Q: What is the target?

A: It is the quinol monooxygenase YgiN from Variovorax, possibly just one domain of it. The site spans a helical stretch and neighbouring strands and loops.

Q: The target sequence is: MKRMIRYRLKADCVAENERLAAAVYEELRRVRPAGLRYATFRLDDGVSFVHLVSYEENTATDTLTSLASFKAFTAGVRDRCEDPPVTTELKEIGSYGFFDR

The starting binder, a nanobody, is: EVQLVESGGGLVQPGGSLRLSCAASGYTYSIGAMGWYRQAPGKGREFVAAITSSGSTTYADSVKGRFTISRDNSKNTVYLQMNSLRAEDTAVYYCAAEPKDSYFARYWGQGTQVTVSS

Backbone model:
């Protein structure tokens, strides 16, 4: 399972969003959940963000969402946005250096 | 539409206890987790506790050991037992429901006020 989430922030919310996202990655490095791949990118406009999330087969899909830091990050994300998050399901056509196993 | 109704808020002295309840109804899809968030005046909404449909629990560090979340599967109701309350726990407490397989989607209740004051 692979998904993309895209949103655009209010300009004065970028620093807070990145601080909360950094806390998620700090927890991920400590917990090291198996079967989860997760990445976050800020686009060149400085205010738009893309998250990629992937779970291997037979992986619990609540692994990321169960982290306390992720719940803290998502609690206010809609309030930080000019354009709210949109989730898009992805079908992998190819991968090199990301999801290839 | 998912509707979430909170109850159990009120005024309590430091060191006291309260139990919050949240009943979920009116949904046509699976709920993956339910939980509690809080918002103090002039601050953002802060995660407090959550429980998944399988019973796994998650707590914010600030409430571990003092708060306990539980779920009644037969009633789609979650409870937050709050013990050893402190002034910094004063906030509006919001129930939230997370649809299964949705990462950023969340349904919110109206909130219930908890005030810890001597």
């Amino acid at each position: 399972m692979k998904r993309m989430i895209r949103y655009r922030l209010k300009a004065d919310c970028v620093a807070e969003n990145e601080r909360l996202a950094a806390a998620v990655y700090e927890e991920l490095r400590r917990v090291r959940p198996a079967g989860l791949r997760y990445a976050t990118f800020r686009l060149d406009d400085g205010v738009s963000f893309v998250h990629l999330v992937s779970y291997e087969e037979n992986t619990a899909t609540d692994t990321l969402t169960s982290l306390a830091s992720f719940k803290a990050f998502t609690a206010g994300v809609r309030d930080r946005c000019e354009d709210p998050p949109v989730t898009t399901e992805l079908k992998e056509i190819g991968s090199y250096g990301f999801f290839d196993r | 539409e998912v509707q979430l109704v909170e109850s159990g808020g009120g005024l309590v002295q430091p060191g006291g206890s309260l139990r919050l309840s949240c009943a979920a109804s009116g949904y046509t899809y699976s709920i993956g987790a339910m939980g509690w968030y809080r918002q103090a005046p002039g601050k953002g909404r802060e995660f407090v506790a959550a429980i998944t449909s399988s019973g796994s629990t998650t707590y914010a560090d600030s409430v571990k050991g003092r708060f306990t979340i539980s779920r009644d599967n037969s009633k789609n109701t979650v409870y937050l037992q709050m013990n050893s309350l402190r002034a910094e726990d004063t906030a509006v407490y919001y129930c939230a429901a997370e649809p299964k397989d949705s990462y950023f989607a969340r349904y919110w209740g109206q909130g219930t006020q908890v005030t810890v004051s001597s």

How should I read the results?

A: Every structure and change in binding here is computed, not measured. Numbering runs sequentially along each chain, without an antibody scheme. Each variant is compared with the template, the best design so far.

Q: The binder's Thr52, in CDR2, grazes the target's Asp62 and Ser66, while Asp101, in CDR3, hydrogen-bonds through its backbone to the target's Arg3. Would Thr52Asp/Asp101Val be predicted to help or hurt?

A: Hurt, badly. No reliable pose emerges. Asp52 may repel the target's Asp62, but either edit could be responsible.

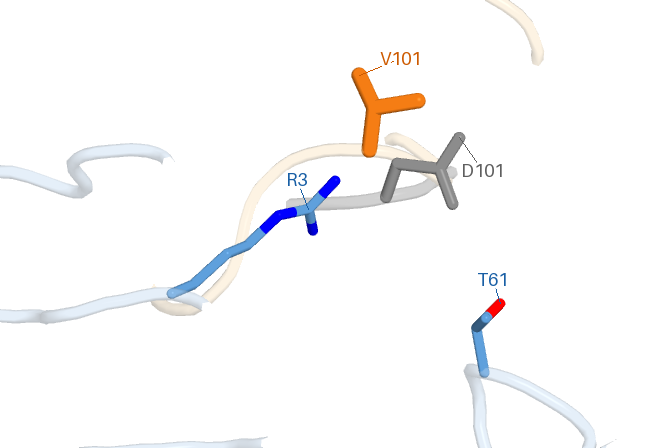
Asp101Val near the target's Arg3 and Thr61, with the old side chain gray, the new one orange and target residues blue. Only one of the repeated predictions is pictured each time, with dashes for its possible hydrogen bonds; the text goes by what most predictions agree on, which may be fewer bonds.

Q: In CDR3, Arg106 hydrogen-bonds to and rests against the target's helical Thr74. Is predicted binding preserved, improved or reduced by Arg106Ser?

A: Greatly reduced, with no dependable complex. Serine may lack the reach or positive charge this position needs.

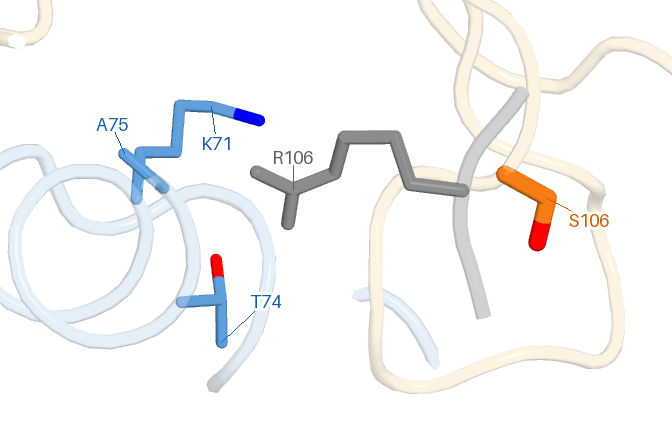
Arg106Ser beside the target's Lys71, Thr74 and Ala75.

Q: Ala50, in CDR2, touches the target's Lys71. Phe104, in CDR3, nestles among the target's Ile5, Tyr7, His51, Phe70, Phe73, Thr74, Val77 and Pro85. With Ala50Val/Phe104Tyr, would the modelled binder hold more firmly?

A: No, far less firmly, and its placement is uncertain. Valine could crowd Lys71, or tyrosine could bury a hydroxyl in a largely greasy pocket.

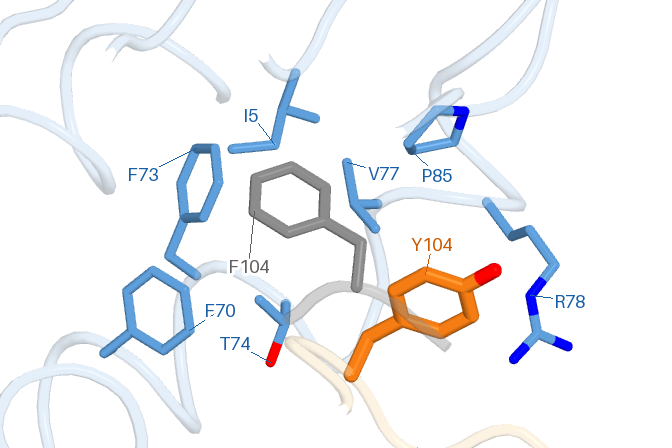
Phe104Tyr among the target's Ile5, Phe70, Phe73, Thr74, Val77, Arg78 and Pro85.

Q: Tyr103, in CDR3, lies against the target's Met1, Arg3, Val53, Tyr55, Leu64 and Thr65. Tyr103Phe: keep or toss, on predicted binding?

A: Toss; it worsens sharply, leaving no trustworthy pose. Only the hydroxyl is removed, so that group seems important, though the starting contacts don't show why.

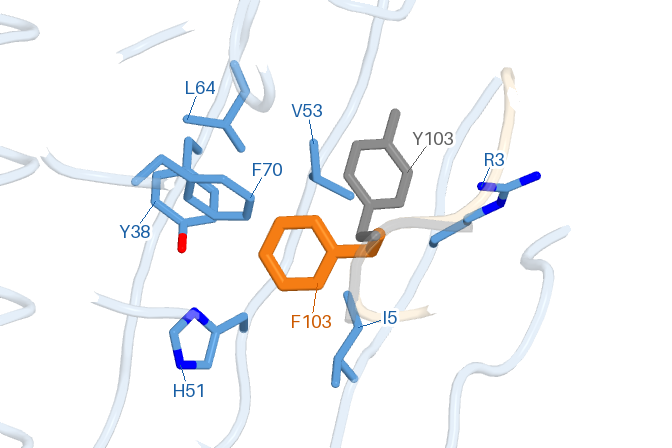
Tyr103Phe with the target's Arg3, Ile5, Val53, Leu64 and Phe70.

Q: Asp101 bonds to the target's Arg3, and Arg106 to its Thr74. Up, down or flat: where does Asp101Tyr/Arg106Phe send computed binding?

A: Far down, with no settled pose. Losing the charge at 106 may matter, as with serine, but the bulky Tyr101 could also contribute.

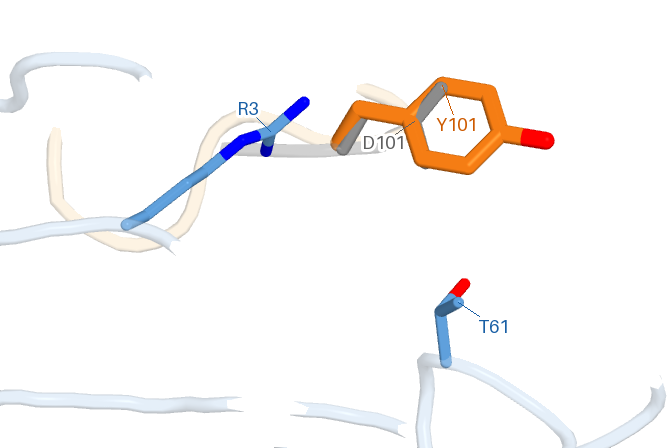
Asp101Tyr laid onto the template's pose, near the target's Arg3 and Thr61.

Q: Would Arg106Thr, replacing the arginine that meets the target's Thr74, be expected to help or hurt?

A: Hurt, greatly. The binder finds no convincing position. Like serine, threonine can hydrogen-bond but is short and neutral, which suggests polarity alone is insufficient.

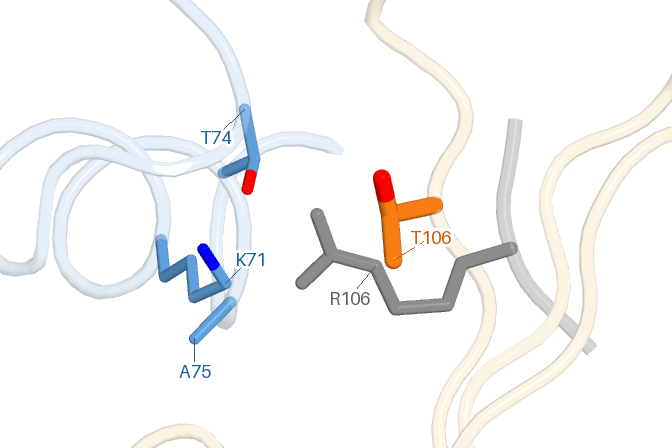
Arg106Thr beside the target's Lys71, Thr74 and Ala75.

Q: Ala50 sits against the target's Lys71. Does Ala50Pro preserve, improve or reduce predicted binding?

A: It reduces it severely, and the pose is unreliable. Proline lacks a backbone NH and may distort the strand leading into CDR2.

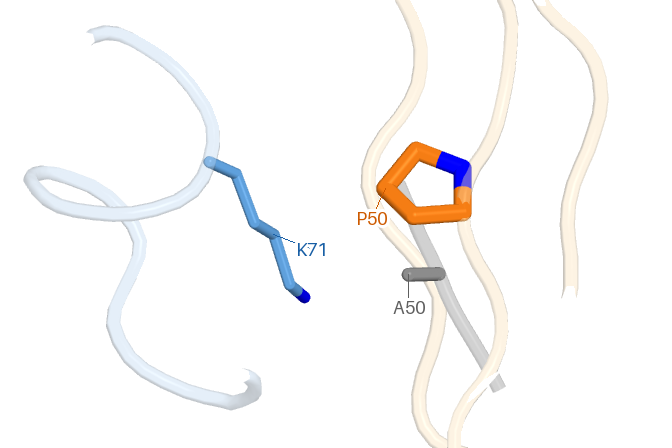
Ala50Pro next to the target's Lys71.

Q: Thr58, in CDR2, hydrogen-bonds to the backbone of the target's Ser66 and touches its Ala68, while Arg106 meets its Thr74. Would Thr58Ala/Arg106Lys give a firmer modelled hold?

A: Yes, firmer, and this becomes the template. Ala58 keeps only the Ala68 contact, and Lys106 has no stable partner on the target. The binder's Tyr103 gains Phe70 but loses Tyr55, its Phe104 loses Tyr7, and its framework Tyr37 loses Lys71. These contacts don't explain the gain, though lysine retains the length and charge that serine and threonine lack.

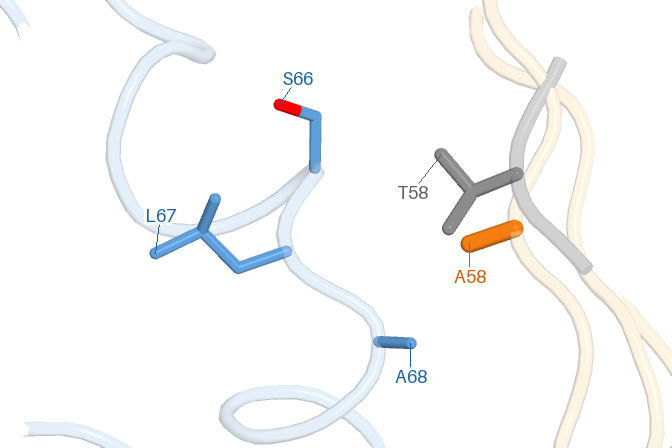
Thr58Ala beside the target's Ser66, Leu67 and Ala68.

Q: In this template, Asp101 bonds to the target's Thr61 as well as Arg3. Asp101Gly: keep or toss, going by the predictions?

A: Either. Binding is about the same, so the template stays. Gly101 loses Thr61 but keeps the backbone bond to Arg3, suggesting the side chain adds little.

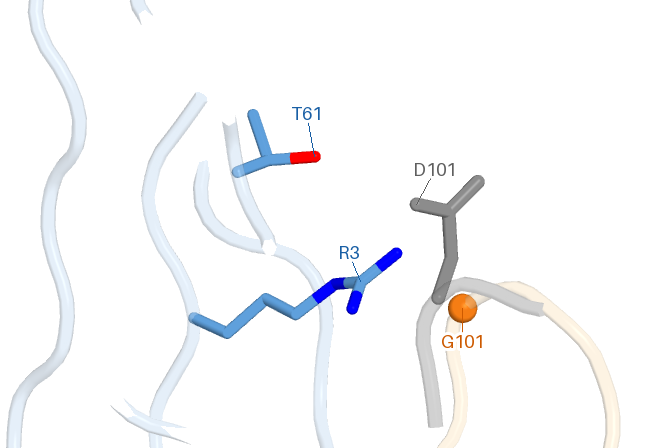
Asp101Gly near the target's Arg3 and Thr61.

Q: Asp101 has those same partners, and its neighbour Ser102 brushes the target's Thr65. Is computed binding up, down or flat with Asp101Tyr/Ser102Leu?

A: Steeply down, without a credible pose. Larger side chains may disturb the loop beside Tyr103, but neither edit is tested alone.

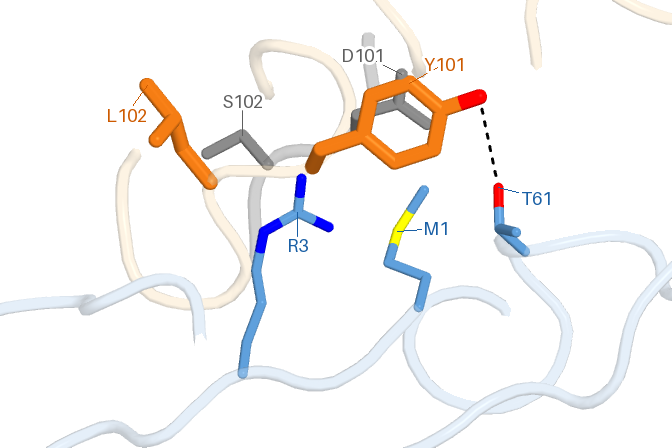
Asp101Tyr/Ser102Leu near the target's Met1, Arg3 and Thr61.

Q: Ala58 touches the target's Ala68. Should Ala58Thr help or hurt, according to the predictions?

A: Help, and it is carried forward. Thr58 keeps Ala68 and regains the hydrogen bond to Ser66's backbone, the likely benefit. The template now differs from the start only by Arg106Lys, so the earlier gain belongs to lysine.

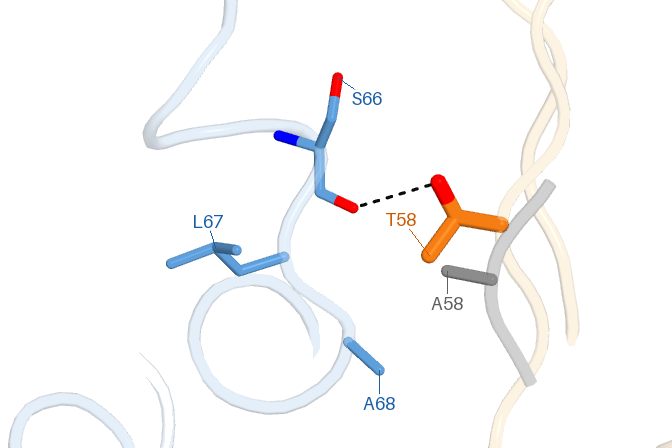
Ala58Thr beside the target's Ser66, Leu67 and Ala68.

Q: Asp101 bonds to the target's Arg3, and Phe104 now contacts its Ile5, Thr74, Val77 and Pro85. Is expected binding preserved, improved or reduced by Asp101Lys/Phe104Ile?

A: Much reduced. Lys101 keeps the backbone bond, but Ile104 no longer reaches Ile5, and the binder's Tyr103 loses a contact with the target's Thr87. Isoleucine may underfill the pocket, or lysine may be unwelcome near the positive Arg3.

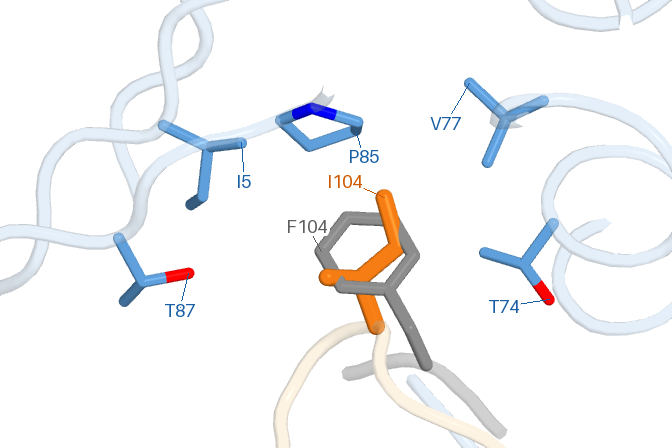
Phe104Ile among the target's Ile5, Thr74, Val77, Pro85 and Thr87.

Q: Ala105, in CDR3, makes no lasting target contact. With Ala105Gly, would the modelled hold be firmer?

A: No, far weaker, with no clear pose. Contacts don't account for this; glycine may loosen the loop that presents Tyr103 and Phe104.

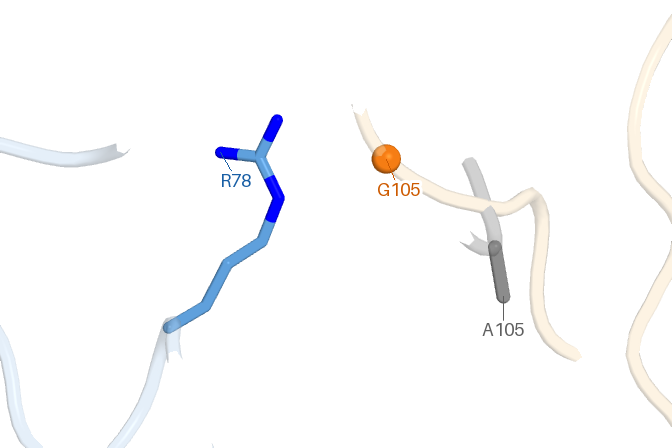
Ala105Gly laid onto the template's pose, near the target's Arg78.

Q: Tyr59, in CDR2, skims the target's Ala68, and Phe104 fills the pocket by its Ile5 and Val77. Tyr59Asn/Phe104Ser: keep or toss, for predicted binding?

A: Toss; it worsens greatly, and no pose is dependable. Small, polar serine probably leaves the pocket empty, although Asn59 may share the blame.

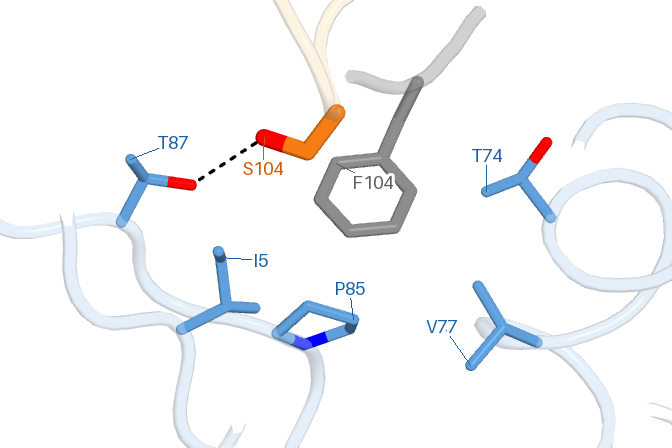
Phe104Ser among the target's Ile5, Thr74, Val77, Pro85 and Thr87.

Q: Asp101 holds the target's Arg3 through its backbone. Up, down or flat for computed binding with Asp101Leu?

A: Flat, so the template stands. Leu101 keeps that bond and leans on the target's Thr61, while the binder's Tyr103 loses a hydrogen bond to Arg3. As with glycine, the acidic side chain appears dispensable.

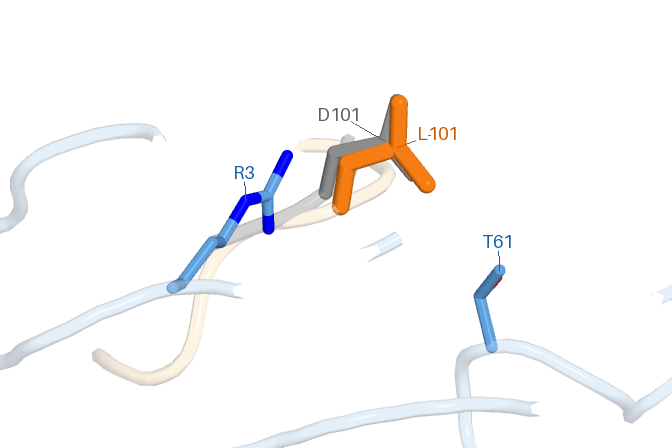
Asp101Leu near the target's Arg3 and Thr61.

Q: Glu98, in CDR3, forms a salt bridge with the target's Lys71, and Asp101 bonds to its Arg3. Would Glu98Leu/Asp101Leu be predicted to help or hurt?

A: Hurt, heavily, leaving no reliable complex. Asp101Leu alone is tolerated, which points to Glu98Leu, probably because leucine cannot balance Lys71's charge.

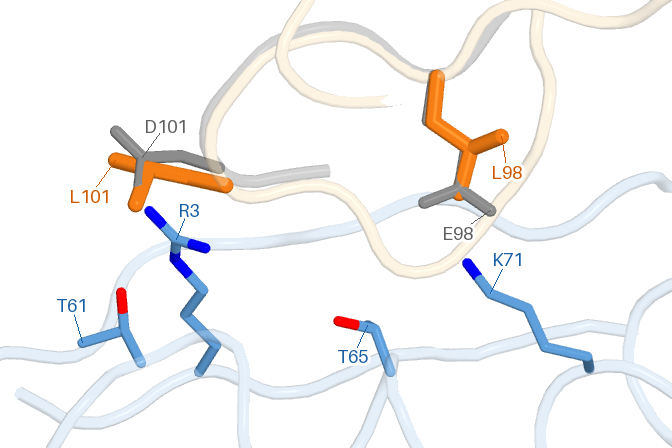
Glu98Leu/Asp101Leu laid onto the template's pose, with the target's Arg3, Thr61, Thr65 and Lys71.

Q: Ser56, in CDR2, has no consistent contact with the target. Is modelled binding preserved, improved or reduced by Ser56Arg?

A: Improved, giving a new template. Arg56 forms a salt bridge with Asp62, in a target loop, and lies against Ser66, which the binder's Thr58 now also packs against. Arginine's length and charge likely let it use an acid beyond serine's reach.

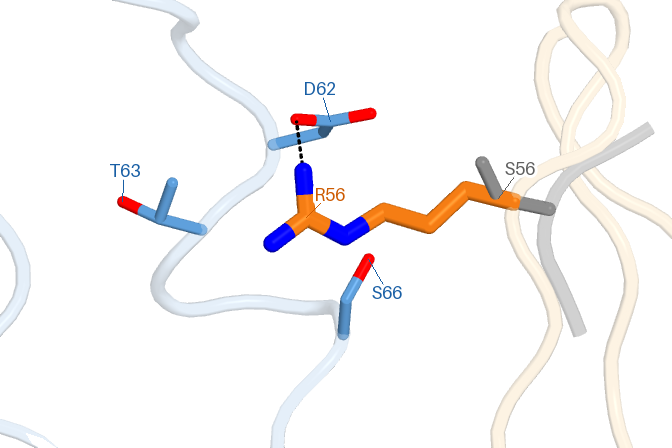
Ser56Arg with the target's Asp62, Thr63 and Ser66.

Q: In CDR2, Thr52 lightly touches the target's Asp62 and Ser66, and Ser54 grazes Asp62. Would Thr52Gln/Ser54Thr be expected to hold more firmly?

A: Yes, more firmly, and both edits join the template. Gln52 settles against Asp62 and Ser66, and Thr54 hydrogen-bonds to Asp62, though the binder's Tyr103 loses the target's Thr65. A closer polar fit around Asp62 is plausible, but neither edit can be credited alone.

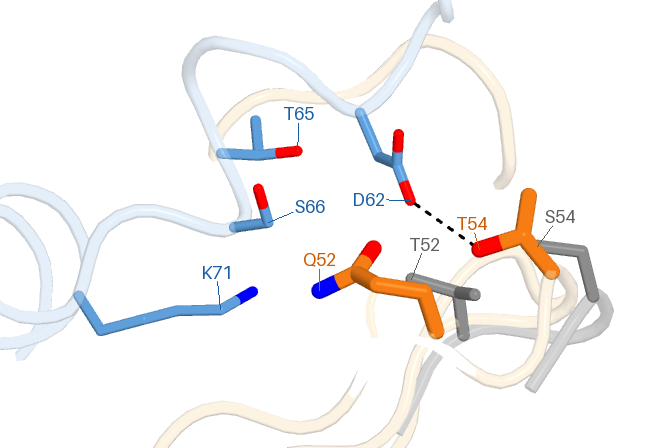
Thr52Gln/Ser54Thr with the target's Asp62, Thr65, Ser66 and Lys71.

Q: Gln52 rests on the target's Asp62 and Ser66, while Pro99, in CDR3, has no regular target contact. Gln52Ser/Pro99Arg: keep or toss, as predicted?

A: Toss; binding worsens. Ser52 only grazes Asp62, and Arg99 finds no lasting partner. The binder's Thr54 loses its hydrogen bond to Asp62, and its Asp101 and Tyr103 lose theirs to Arg3. New contacts from Thr58 to the target's Lys71, and from Tyr103 to its Leu64 and Thr65, evidently don't compensate. Shortening residue 52 or removing proline's rigidity may shift the fit.

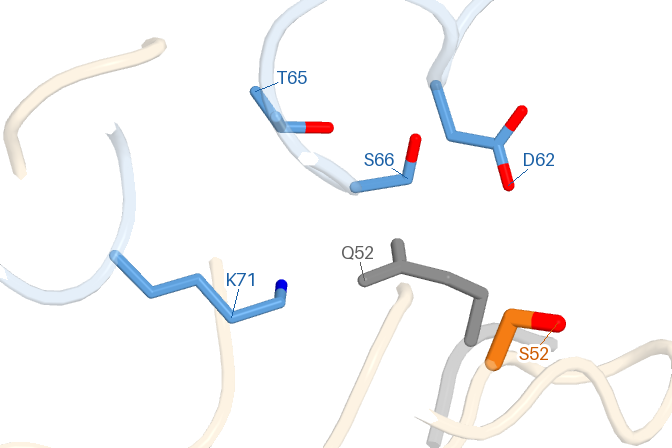
Gln52Ser with the target's Asp62, Thr65, Ser66 and Lys71.

Q: Which design comes out best overall?

A: The one carrying Thr52Gln/Ser54Thr/Ser56Arg/Arg106Lys. It is predicted to bind far better than the start, with a confidently modelled interface.

Its sequence is: EVQLVESGGGLVQPGGSLRLSCAASGYTYSIGAMGWYRQAPGKGREFVAAIQSTGRTTYADSVKGRFTISRDNSKNTVYLQMNSLRAEDTAVYYCAAEPKDSYFAKYWGQGTQVTVSS

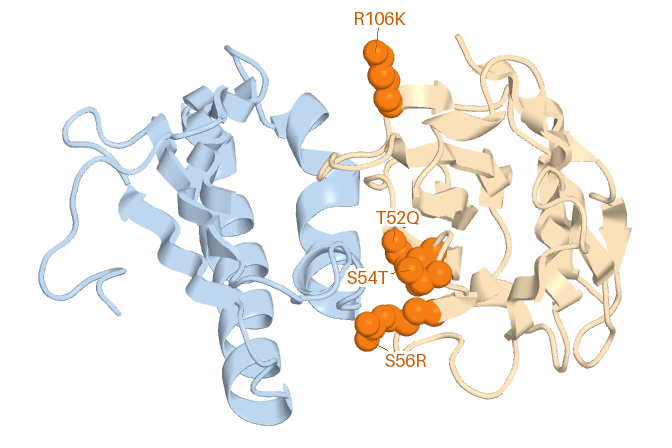
The final complex, with the target pale blue, the binder pale orange and side chains that differ from the start as orange spheres.

Q: What does this target want from a binder?

A: The predictions favor an aromatic pair in CDR3. Tyr103, with its hydroxyl intact, sits against the target's Arg3, Ile5, Val53 and Phe70. Phe104 fills the pocket formed by the target's Ile5, Thr74, Val77 and Pro85, although its replacements are only tested alongside other edits. An acid at binder position 98 pairs with the target's Lys71, which the binder's Phe47 and small Ala50 also touch.

In CDR2, they favor polar and positive groups around the target's Asp62: Arg56 for the salt bridge, and Gln52 together with Thr54. Thr58 supplies a hydroxyl for the backbone of the target's Ser66. Binder position 106 prefers a long, positive side chain, lysine over arginine, while 101 contributes mainly through its backbone and accepts glycine or leucine.

The predictions argue against proline at 50, glycine at 105, short neutral residues at 106, phenylalanine at 103 and losing the acid at 98. An acid at 52 and any replacement of Phe104 also deserve caution, on less direct evidence.